User: A tryptophan sits in a helix at the binding site of this class I SAM-dependent methyltransferase. How does my nanobody meet it?

Target: MVTLSPSPEHMPHQQRRIAESFGTDATRYDRTRPHYPRALADAVLDGLDGRRVLDVGIGTGLSALPFRAAGADVVGIEVDERMAEVARSKGFVVETARFEEWDPAGRTFDAVIAGQTWHWVDPDTGARQAARVVRPGGRIALFWNAAEPEPAVASAFARVYRDVDTGLPFTPFATSATTGQDRFLEPAEAGLLRTGDFAPPERLQLAWTATITRQAWLDQVPTNGGHHLIPADQLTLLLNGLGAVVDAHGGTFTMRYTTHATVARRL

Starting nanobody: QLQLVESGGGLVQAGGSMRLSCAASRNIIGLILGWHRQAPGKQRELVAKIDGSSPTYADSVKGRFTISRDNTKNTVYLQMNSLKVEDTAVYYCAALFEFTQDLYWGQGTQVTVSS

The two are predicted to dock like this:
């Protein structure tokens, strides 16, 4: 008789506890994630008569900030109450809901936006919901930030990840992070077109940079996807190694961002 | 954000078959999906992955296992045939957002193959 191997039920509380801790770290998410450039909001709002904006998946409010700064009245939708509370603390009106099932209650908007979000949304159901709430002549803008450290730093980070036993099935920073945007843009665009309610989408890219400090980087890294499963001792080794890379570059480095957007006018 | 929940594991006799399912809490279109496994005392290893409609398999399971996906149900499957005792492991569902290099794991499901 073969002896049974340990089951996931013997460790589910540890993984559940990690997932619950991630959900309680909304303020850490807010302080460590990039904003979006004002030029994005200006491009989306250009030529609109009104400034009512629905932000699908507003999260902690980062996608909405440049739109409010450009004069938009933003209403947010967010599934995670803890993320929504952070956005509310910034003065945003946020409704806790899944966008596909959200009741607009007869409201319409001049724009629908979604940052780092639309890949979670069913492309057909989401597009039909957007068509219902965007006024004719308004628009939808779907966008994502891609981030890549300057090349020498990225290569050095990749070496640290290869040298530490993280358990990750890939090596972060080993390849360019700016490829593959079609995997998310194409399904979203096709869903919009299938409604018959949007003009052909137009893409834009906005390149920008930020200076990242050692402290800000080491604060962010544990929040990256899959990193919550790295054993604590290995996470310490990883953070020490990454910190040493930043130190060797003078205590800061340049992060290169590309904001990829697809924008469609409501017919 | 994305939650993955595996099901379908359990005890099976060597030579038997089993189908694992992984339900995603959100849309999976555009993701690379996979199954990994971890036997006691070993590192987690890739079993199969699927990128769009293009599957890739570990050599140890080729011809016996089939990965598939149903985007309308946000579900990925692993059909395991001709099971061997050495297939005994915890099986984990994984999803990769290659664009952002974000990785999500399920909680795992035990597969035990008895002789």
């Amino acid at each position: 008789m073969v002896t049974l191997s340990p089951s996931p039920e013997h460790m589910p509380h540890q993984q559940r506890r990690i997932a619950e801790s991630f959900g309680t770290d909304a303020t850490r998410y807010d302080r460590t994630r990039p904003h979006y450039p004002r030029a994005l909001a200006d491009a989306v709002l250009d030529g609109l008569d009104g400034r009512r904006v629905l932000d699908v998946g507003i999260g902690t409010g980062l996608s909405a900030l440049p739109f409010r700064a450009a004069g938009a009245d933003v209403v947010g939708i967010e599934v995670d109450e803890r993320m929504a509370e952070v956005a509310r603390s910034k003065g945003f009106v946020v409704e806790t809901a899944r966008f596909e099932e959200w009741d607009p209650a007869g409201r319409t908007f001049d724009a629908v936006i979604a940052g780092q979000t639309w890949h979670w949304v069913d492309p057909d159901t989401g597009a039909r919901q957007a068509a219902r709430v965007v006024r004719p002549g308004g628009r939808i803008a779907l966008f994502w930030n891609a981030a890549e450290p300057e090349p020498a730093v990225a290569s050095a980070f990749a070496r640290v990840y290869r040298d530490v036993d993280t358990g990750l099935p890939f090596t972060p920073f080993a390849t360019s992070a700016t490829t593959g945007q079609d995997r998310f843009l194409e399904p979203a665009e096709a869903g919009l077109l299938r409604t018959g309610d949007f003009a052909p989408p137009e893409r834009l890219q906005l390149a920008w940079t930020a200076t990242i400090t050692r402290q800000a980087w080491l604060d962010q890294v544990p929040t990256n996807g899959g990193h919550h499963l790295i054993p604590a001792d290995q996470l310490t080794l990883l953070l020490n190694g990454l910190g040493a890379v930043v130190d060797a570059h003078g205590g800061t480095f340049t992060m290169r961002y590309t904001t990829h957007a697809t924008v469609a006018r409501r017919l | 954000q994305l939650q993955l929940v595996e099901s379908g594991g359990g005890l099976v006799q060597a030579g038997g078959s089993m189908r694992l399912s992984c339900a995603a809490s959100r849309n999976i279109i555009g993701l690379i999906l996979g199954w990994h496994r971890q036997a006691p005392g070993k590192q987690r290893e890739l079993v199969a992955k699927i990128d769009g409609s293009s599957p890739t398999y570990a050599d140890s399971v080729k011809g016996r296992f089939t990965i598939s996906r149903d985007n309308t149900k946000n579900t990925v499957y692993l059909q395991m045939n001709s099971l061997k005792v050495e297939d005994t492991a915890v099986y984990y569902c994984a999803a990769l957002f290659e664009f952002t290099q974000d990785l999500y794991w399920g909680q795992g499901t035990q597969v035990t193959v008895s002789s």

Expert: The structures and binding effects described here are all computed, not measured. Numbering runs sequentially along each chain, without an antibody scheme.

That tryptophan, target W120, is surrounded by nanobody residues including R26 and N27 in CDR1 and F97 and Y104 in CDR3. Binder F97 and F99 lie against target F184, binder D51 and E98 form salt bridges with target R183, and binder L103 rests on the target loop at P169 and F170. Each round mutates the best design so far, the parent.

User: What does G30A do?

Expert: Predicted binding is stronger. The CDR1 glycine only grazes target R183, whereas alanine sits against both R183 and F184, although binder N27 loses its hydrogen bond to the target H119 backbone. The added methyl probably fills a small gap and may steady the loop. G30A joins the parent.

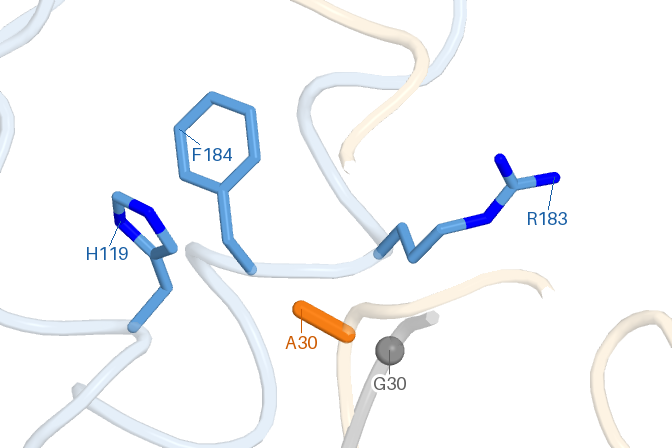
G30A is shown with the old residue in gray, the new one in orange and target H119, R183 and F184 in blue. Dashes in these pictures mark polar contacts in a single prediction; some don't hold up in repeat predictions, and the text doesn't count them.

User: And T100I, in CDR3?

Expert: It is predicted to impair binding. Threonine brushes target Q116 and N145, and isoleucine adds only a glancing contact with H119. Binder F99 gains target G180, but binder E98 loses its salt bridge to R183. The greasier side chain seems to bury too little here to offset that loss, so the parent stays.

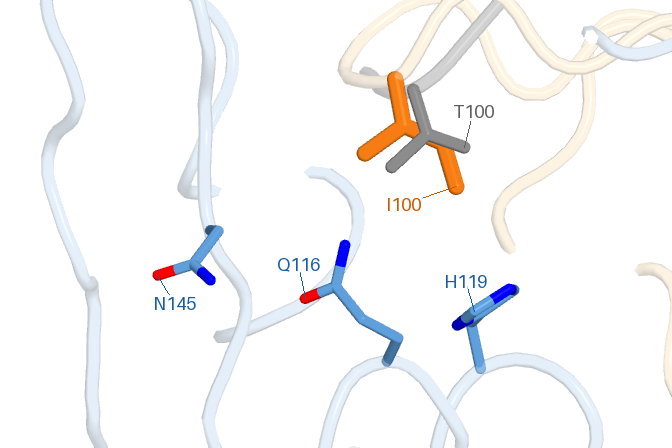
T100I is shown with target Q116, H119 and N145.

User: What about N27G+L96W+L103F?

Expert: Predicted binding is much weaker. In CDR1, glycine gives up asparagine's backbone hydrogen bond to target W120 and its close fit along W120 to D122. In CDR3, L96 lies against target F170, but tryptophan finds no lasting partner. F103 keeps target P169 and F170 and makes a backbone hydrogen bond with G226. The nanobody shifts, and its I29 leaves target P187. No single mutation can be blamed, and none is kept.

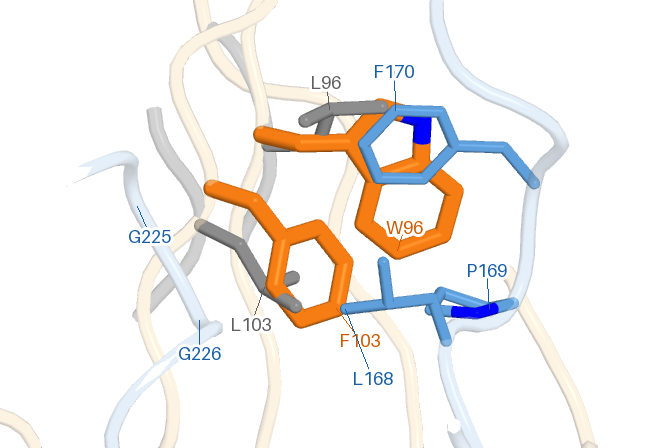
L103F and L96W appear with target L168, P169, F170, G225 and G226.

User: How does L103S fare?

Expert: It is predicted to destabilize the complex. Serine retains target P169 and makes backbone hydrogen bonds with G225 and G226, but the nanobody moves, and both this position and binder Q101 lose target F170. New hydrogen bonds elsewhere, including binder E98 to target T175, apparently cannot replace nonpolar cover over that ring. The parent keeps leucine.

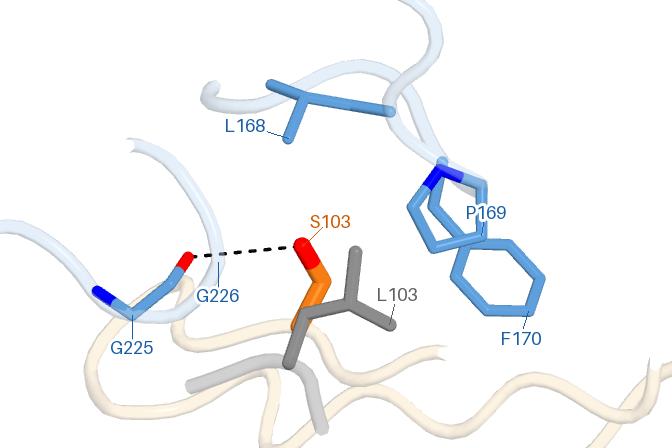
L103S is drawn beside target L168, P169, F170, G225 and G226.

User: What happens with N27L?

Expert: The mutation is predicted to be harmful. Leucine still lies along target W120, V121 and D122, but the backbone hydrogen bond to W120 disappears as the binder repositions. Asparagine may support a CDR1 shape suited to this stretch of target backbone, and it is retained.

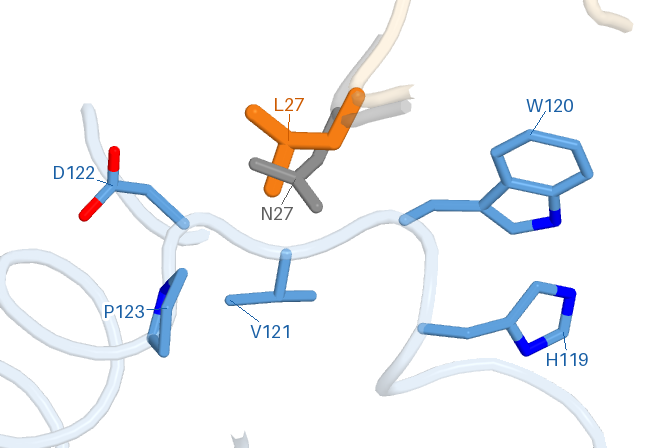
N27L is shown with target H119, W120, V121, D122 and P123.

User: And F97V?

Expert: Predicted binding weakens. In the parent, this CDR3 ring spans target H119, W144 and F184. Valine reaches only H119 and W120, and the nanobody settles differently. It is probably too short to bridge these aromatic residues, so F97 stays.

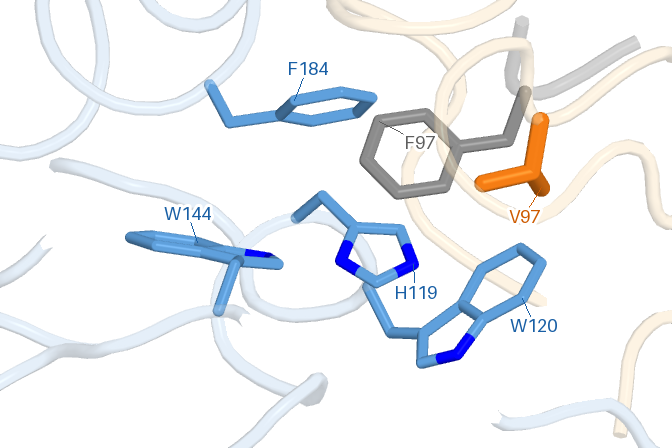
F97V appears among target H119, W120, W144 and F184.

User: What does the round with N27Y+A30Q+Q101V give?

Expert: It is predicted to impair binding severely. In the parent, N27 meets target W120 to D122, A30 meets target R183 and F184, and Q101 in CDR3 meets target F170. The mutant cannot be placed reliably, so its contacts are unknown. Crowding by the larger CDR1 side chains is plausible, but the three effects cannot be separated. All are dropped.

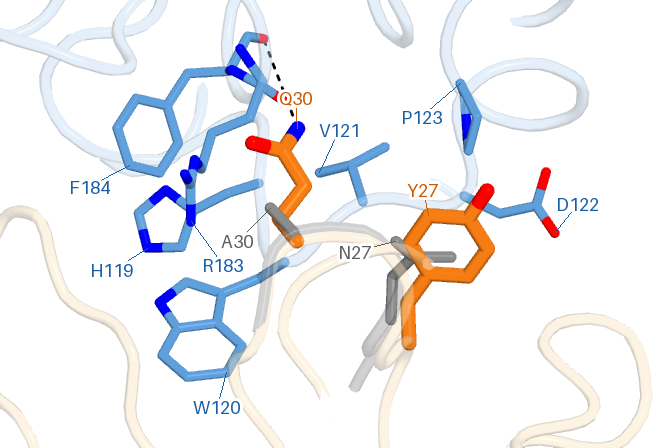
N27Y and A30Q are shown with target H119 through P123, R183 and F184.

User: What about F99R?

Expert: It is predicted to destabilize the complex greatly. This CDR3 phenylalanine occupies a pocket formed by target W144, N145, A146, Q181, F184 and H260. With arginine, no dependable binding arrangement emerges. Burying a charge among those rings would probably be costly, and the parent is unchanged.

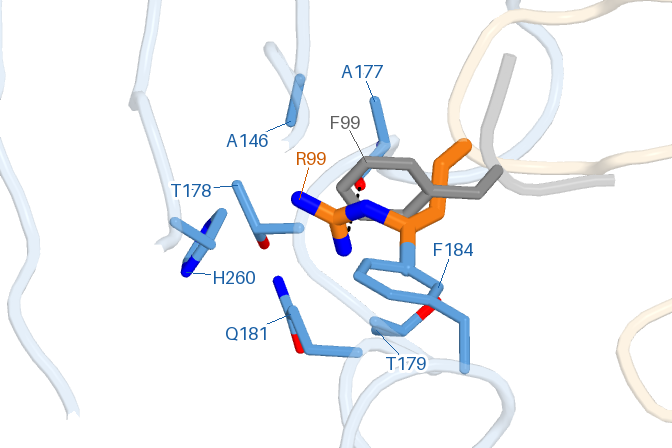
F99R is drawn with target residues including A146, Q181, F184 and H260.

User: How does L103I compare with the parent?

Expert: Predicted binding is weaker. Isoleucine keeps target P169 and F170, adds L168 and forms a backbone hydrogen bond with G226, while binder D102 gains a hydrogen bond to the target G225 backbone. These contacts do not explain the decline. The mutation is not carried forward.

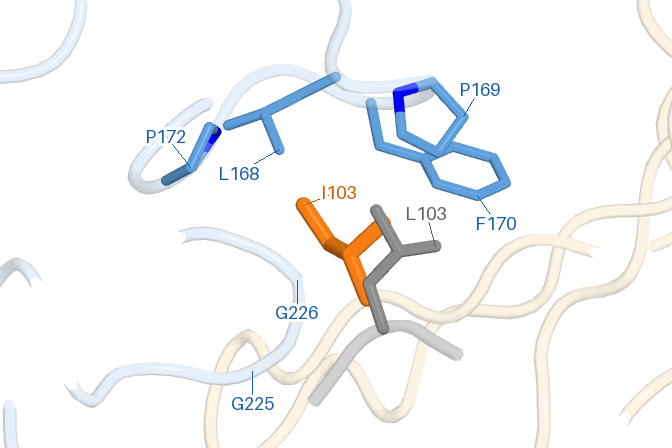
L103I appears with target L168, P169, F170, P172, G225 and G226.

User: What about L31A+F99L+L103F?

Expert: Together they are predicted to improve binding. In CDR1, alanine gives up leucine's contact with target W120. L99 stays in the pocket against target W144, A146, Q181 and F184, though without N145 and H260. F103 leaves target P169 but lies against F170 and G225, with a backbone hydrogen bond to G226.

The nanobody shifts, bringing its F97 onto target W120 and its T100 onto F184. Binder N27 trades its hydrogen bond with target W120 for one to the V121 backbone, while fitting less closely against V121 and D122. CDR3 may be better seated overall, but the credit belongs to the set, which becomes the parent.

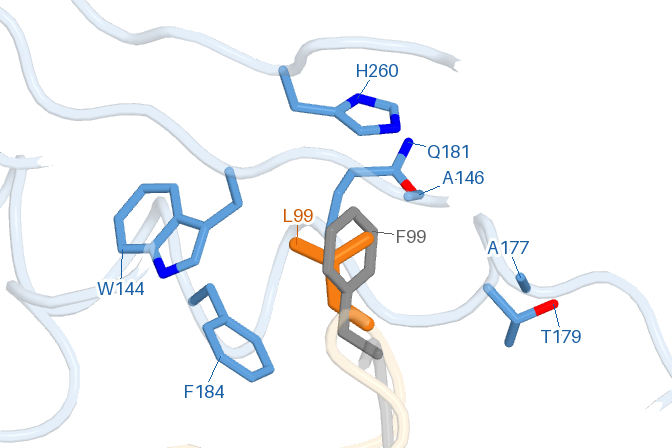
F99L is shown with target residues including W144, A146, Q181, F184 and H260.

User: What does T100Y do?

Expert: It is predicted to be harmful. Tyrosine keeps threonine's contact with target F184 and also leans on H119 and hydrogen-bonds to it, while binder D102 bonds to the target G225 backbone. The contacts give no clear reason, though the large ring may be awkward to accommodate. The parent stands.

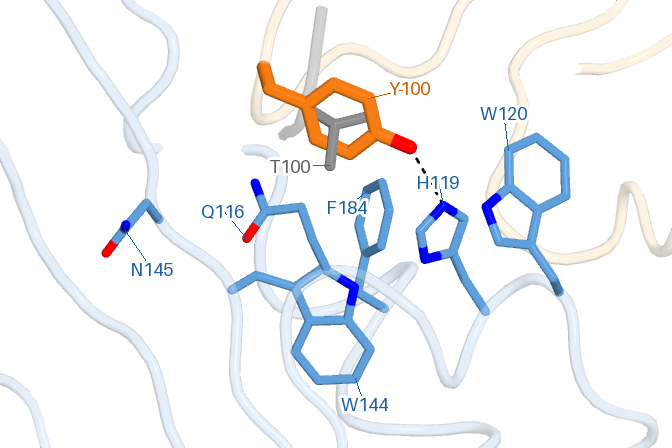
T100Y is drawn with target Q116, H119, W120, W144, N145 and F184.

User: And D51Q, in CDR2?

Expert: Predicted binding is about the same. The salt bridge to target R183 becomes a simple contact with neutral glutamine. That suggests this charge is dispensable, perhaps because binder E98 still pairs with the arginine. The parent keeps D51.

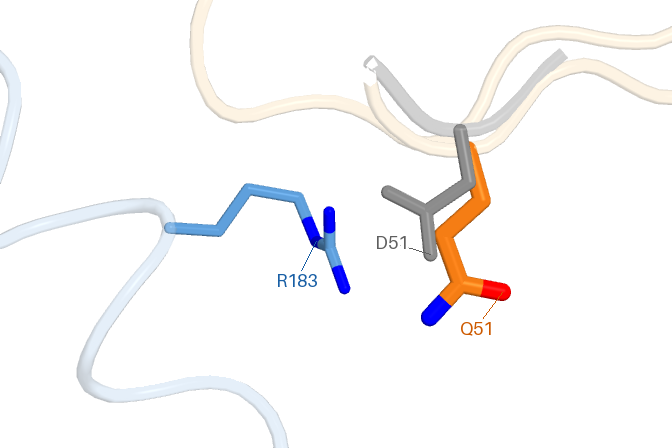
D51Q is shown beside target R183.

User: What does T100I do in the current parent?

Expert: Here it is predicted to stabilize the complex. Threonine contacts target F184, while isoleucine reaches both F184 and W144, and binder L99 gains target H260. The same mutation made only glancing contacts earlier, so the intervening shift has probably brought this position within reach of an aromatic surface that suits a branched nonpolar group. T100I is carried forward.

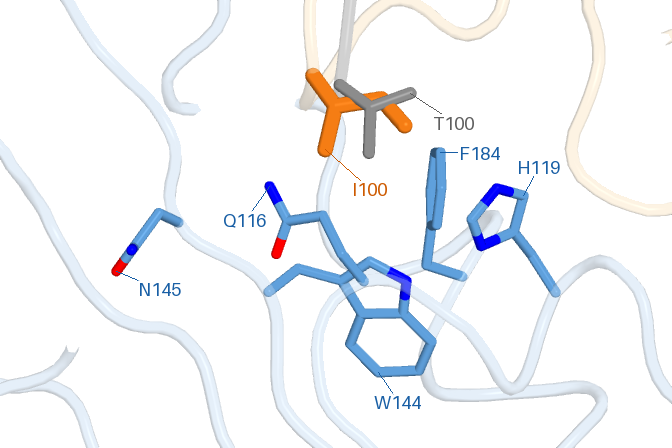
T100I appears with target Q116, H119, W144, N145 and F184.

User: How about F97M?

Expert: It is predicted to impair binding. Methionine touches the same target residues, H119, W120 and F184, so lost partners are not the explanation. A flat, rigid ring may fit among them better than a flexible chain. F97 remains.

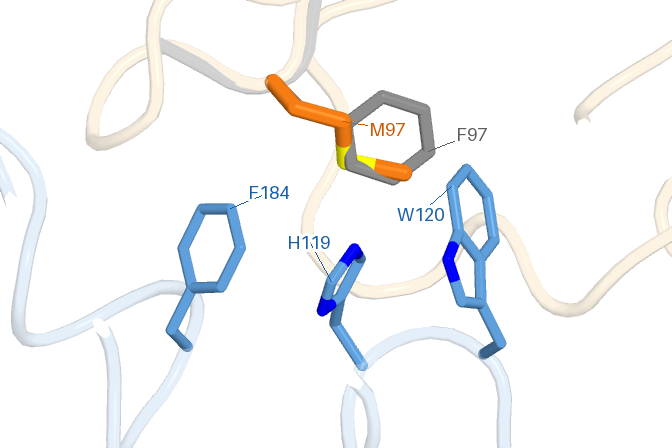
F97M is drawn with target H119, W120 and F184.

User: And E98W?

Expert: This CDR3 mutation is predicted to be harmless, with no clear gain. The salt bridge to target R183 goes, as does binder I32's contact with that arginine. Tryptophan instead rests against target F170, T175 and A177, hydrogen-bonding to T179 and the S176 backbone. The exchange seems to balance, and the parent keeps E98.

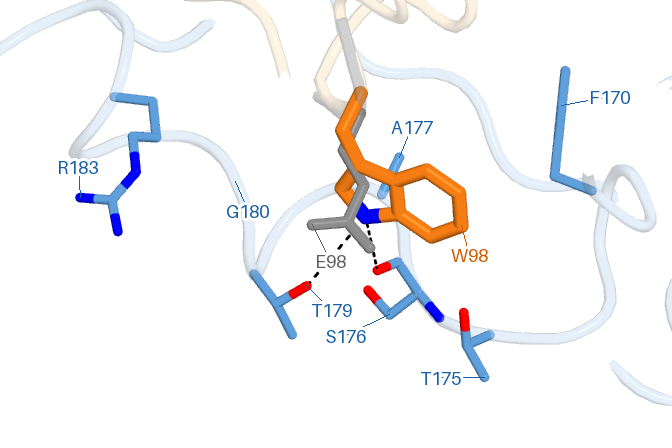
E98W is shown with target F170, T175, S176, A177, T179, G180 and R183.

User: What happens with A30G?

Expert: Predicted binding is weaker. Alanine's contact with target F184 fades to a light brush against R183 and F184. Binder I100 gains target H119, but binder R26 approaches the like-charged target R98. This reversal supports the idea that the methyl fills a useful space, so A30 stays.

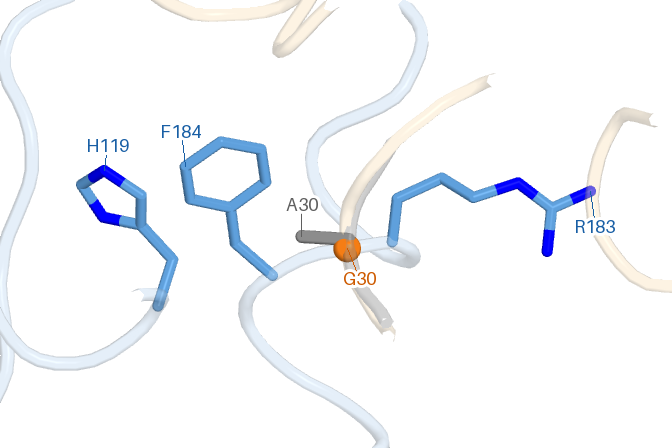
A30G appears with target H119, R183 and F184.

User: Which design is best overall?

Expert: The one carrying G30A+L31A+F99L+T100I+L103F. Its predicted binding is much stronger than the starting nanobody's, and its interface is modelled with confidence.

Final sequence: QLQLVESGGGLVQAGGSMRLSCAASRNIIAAILGWHRQAPGKQRELVAKIDGSSPTYADSVKGRFTISRDNTKNTVYLQMNSLKVEDTAVYYCAALFELIQDFYWGQGTQVTVSS

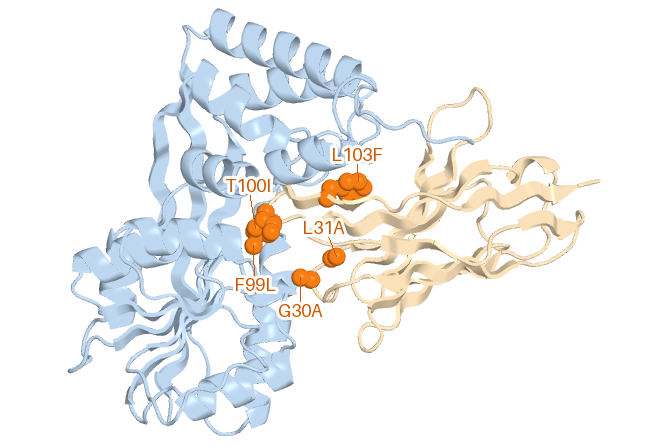
The whole final complex shows the target in pale blue and the binder in pale orange, with side chains that differ from the start as orange spheres.

User: What does this target want from a binder?

Expert: The predictions favor well-fitted nonpolar side chains around target F184, W144 and W120: alanine at binder position 30, phenylalanine at 97, a hydrophobic residue at 99, and isoleucine at 100 once L31A+F99L+L103F is present. They favor asparagine at binder position 27, beside the target backbone around W120, and cover for target F170 from position 103, by leucine or, within that set, phenylalanine. Either salt bridge to target R183 can be exchanged individually for other contacts at little predicted cost.

On the binder, they argue against glycine at 30, leucine at 27, valine or methionine at 97, tyrosine at 100, serine or isoleucine at 103, and especially arginine at 99.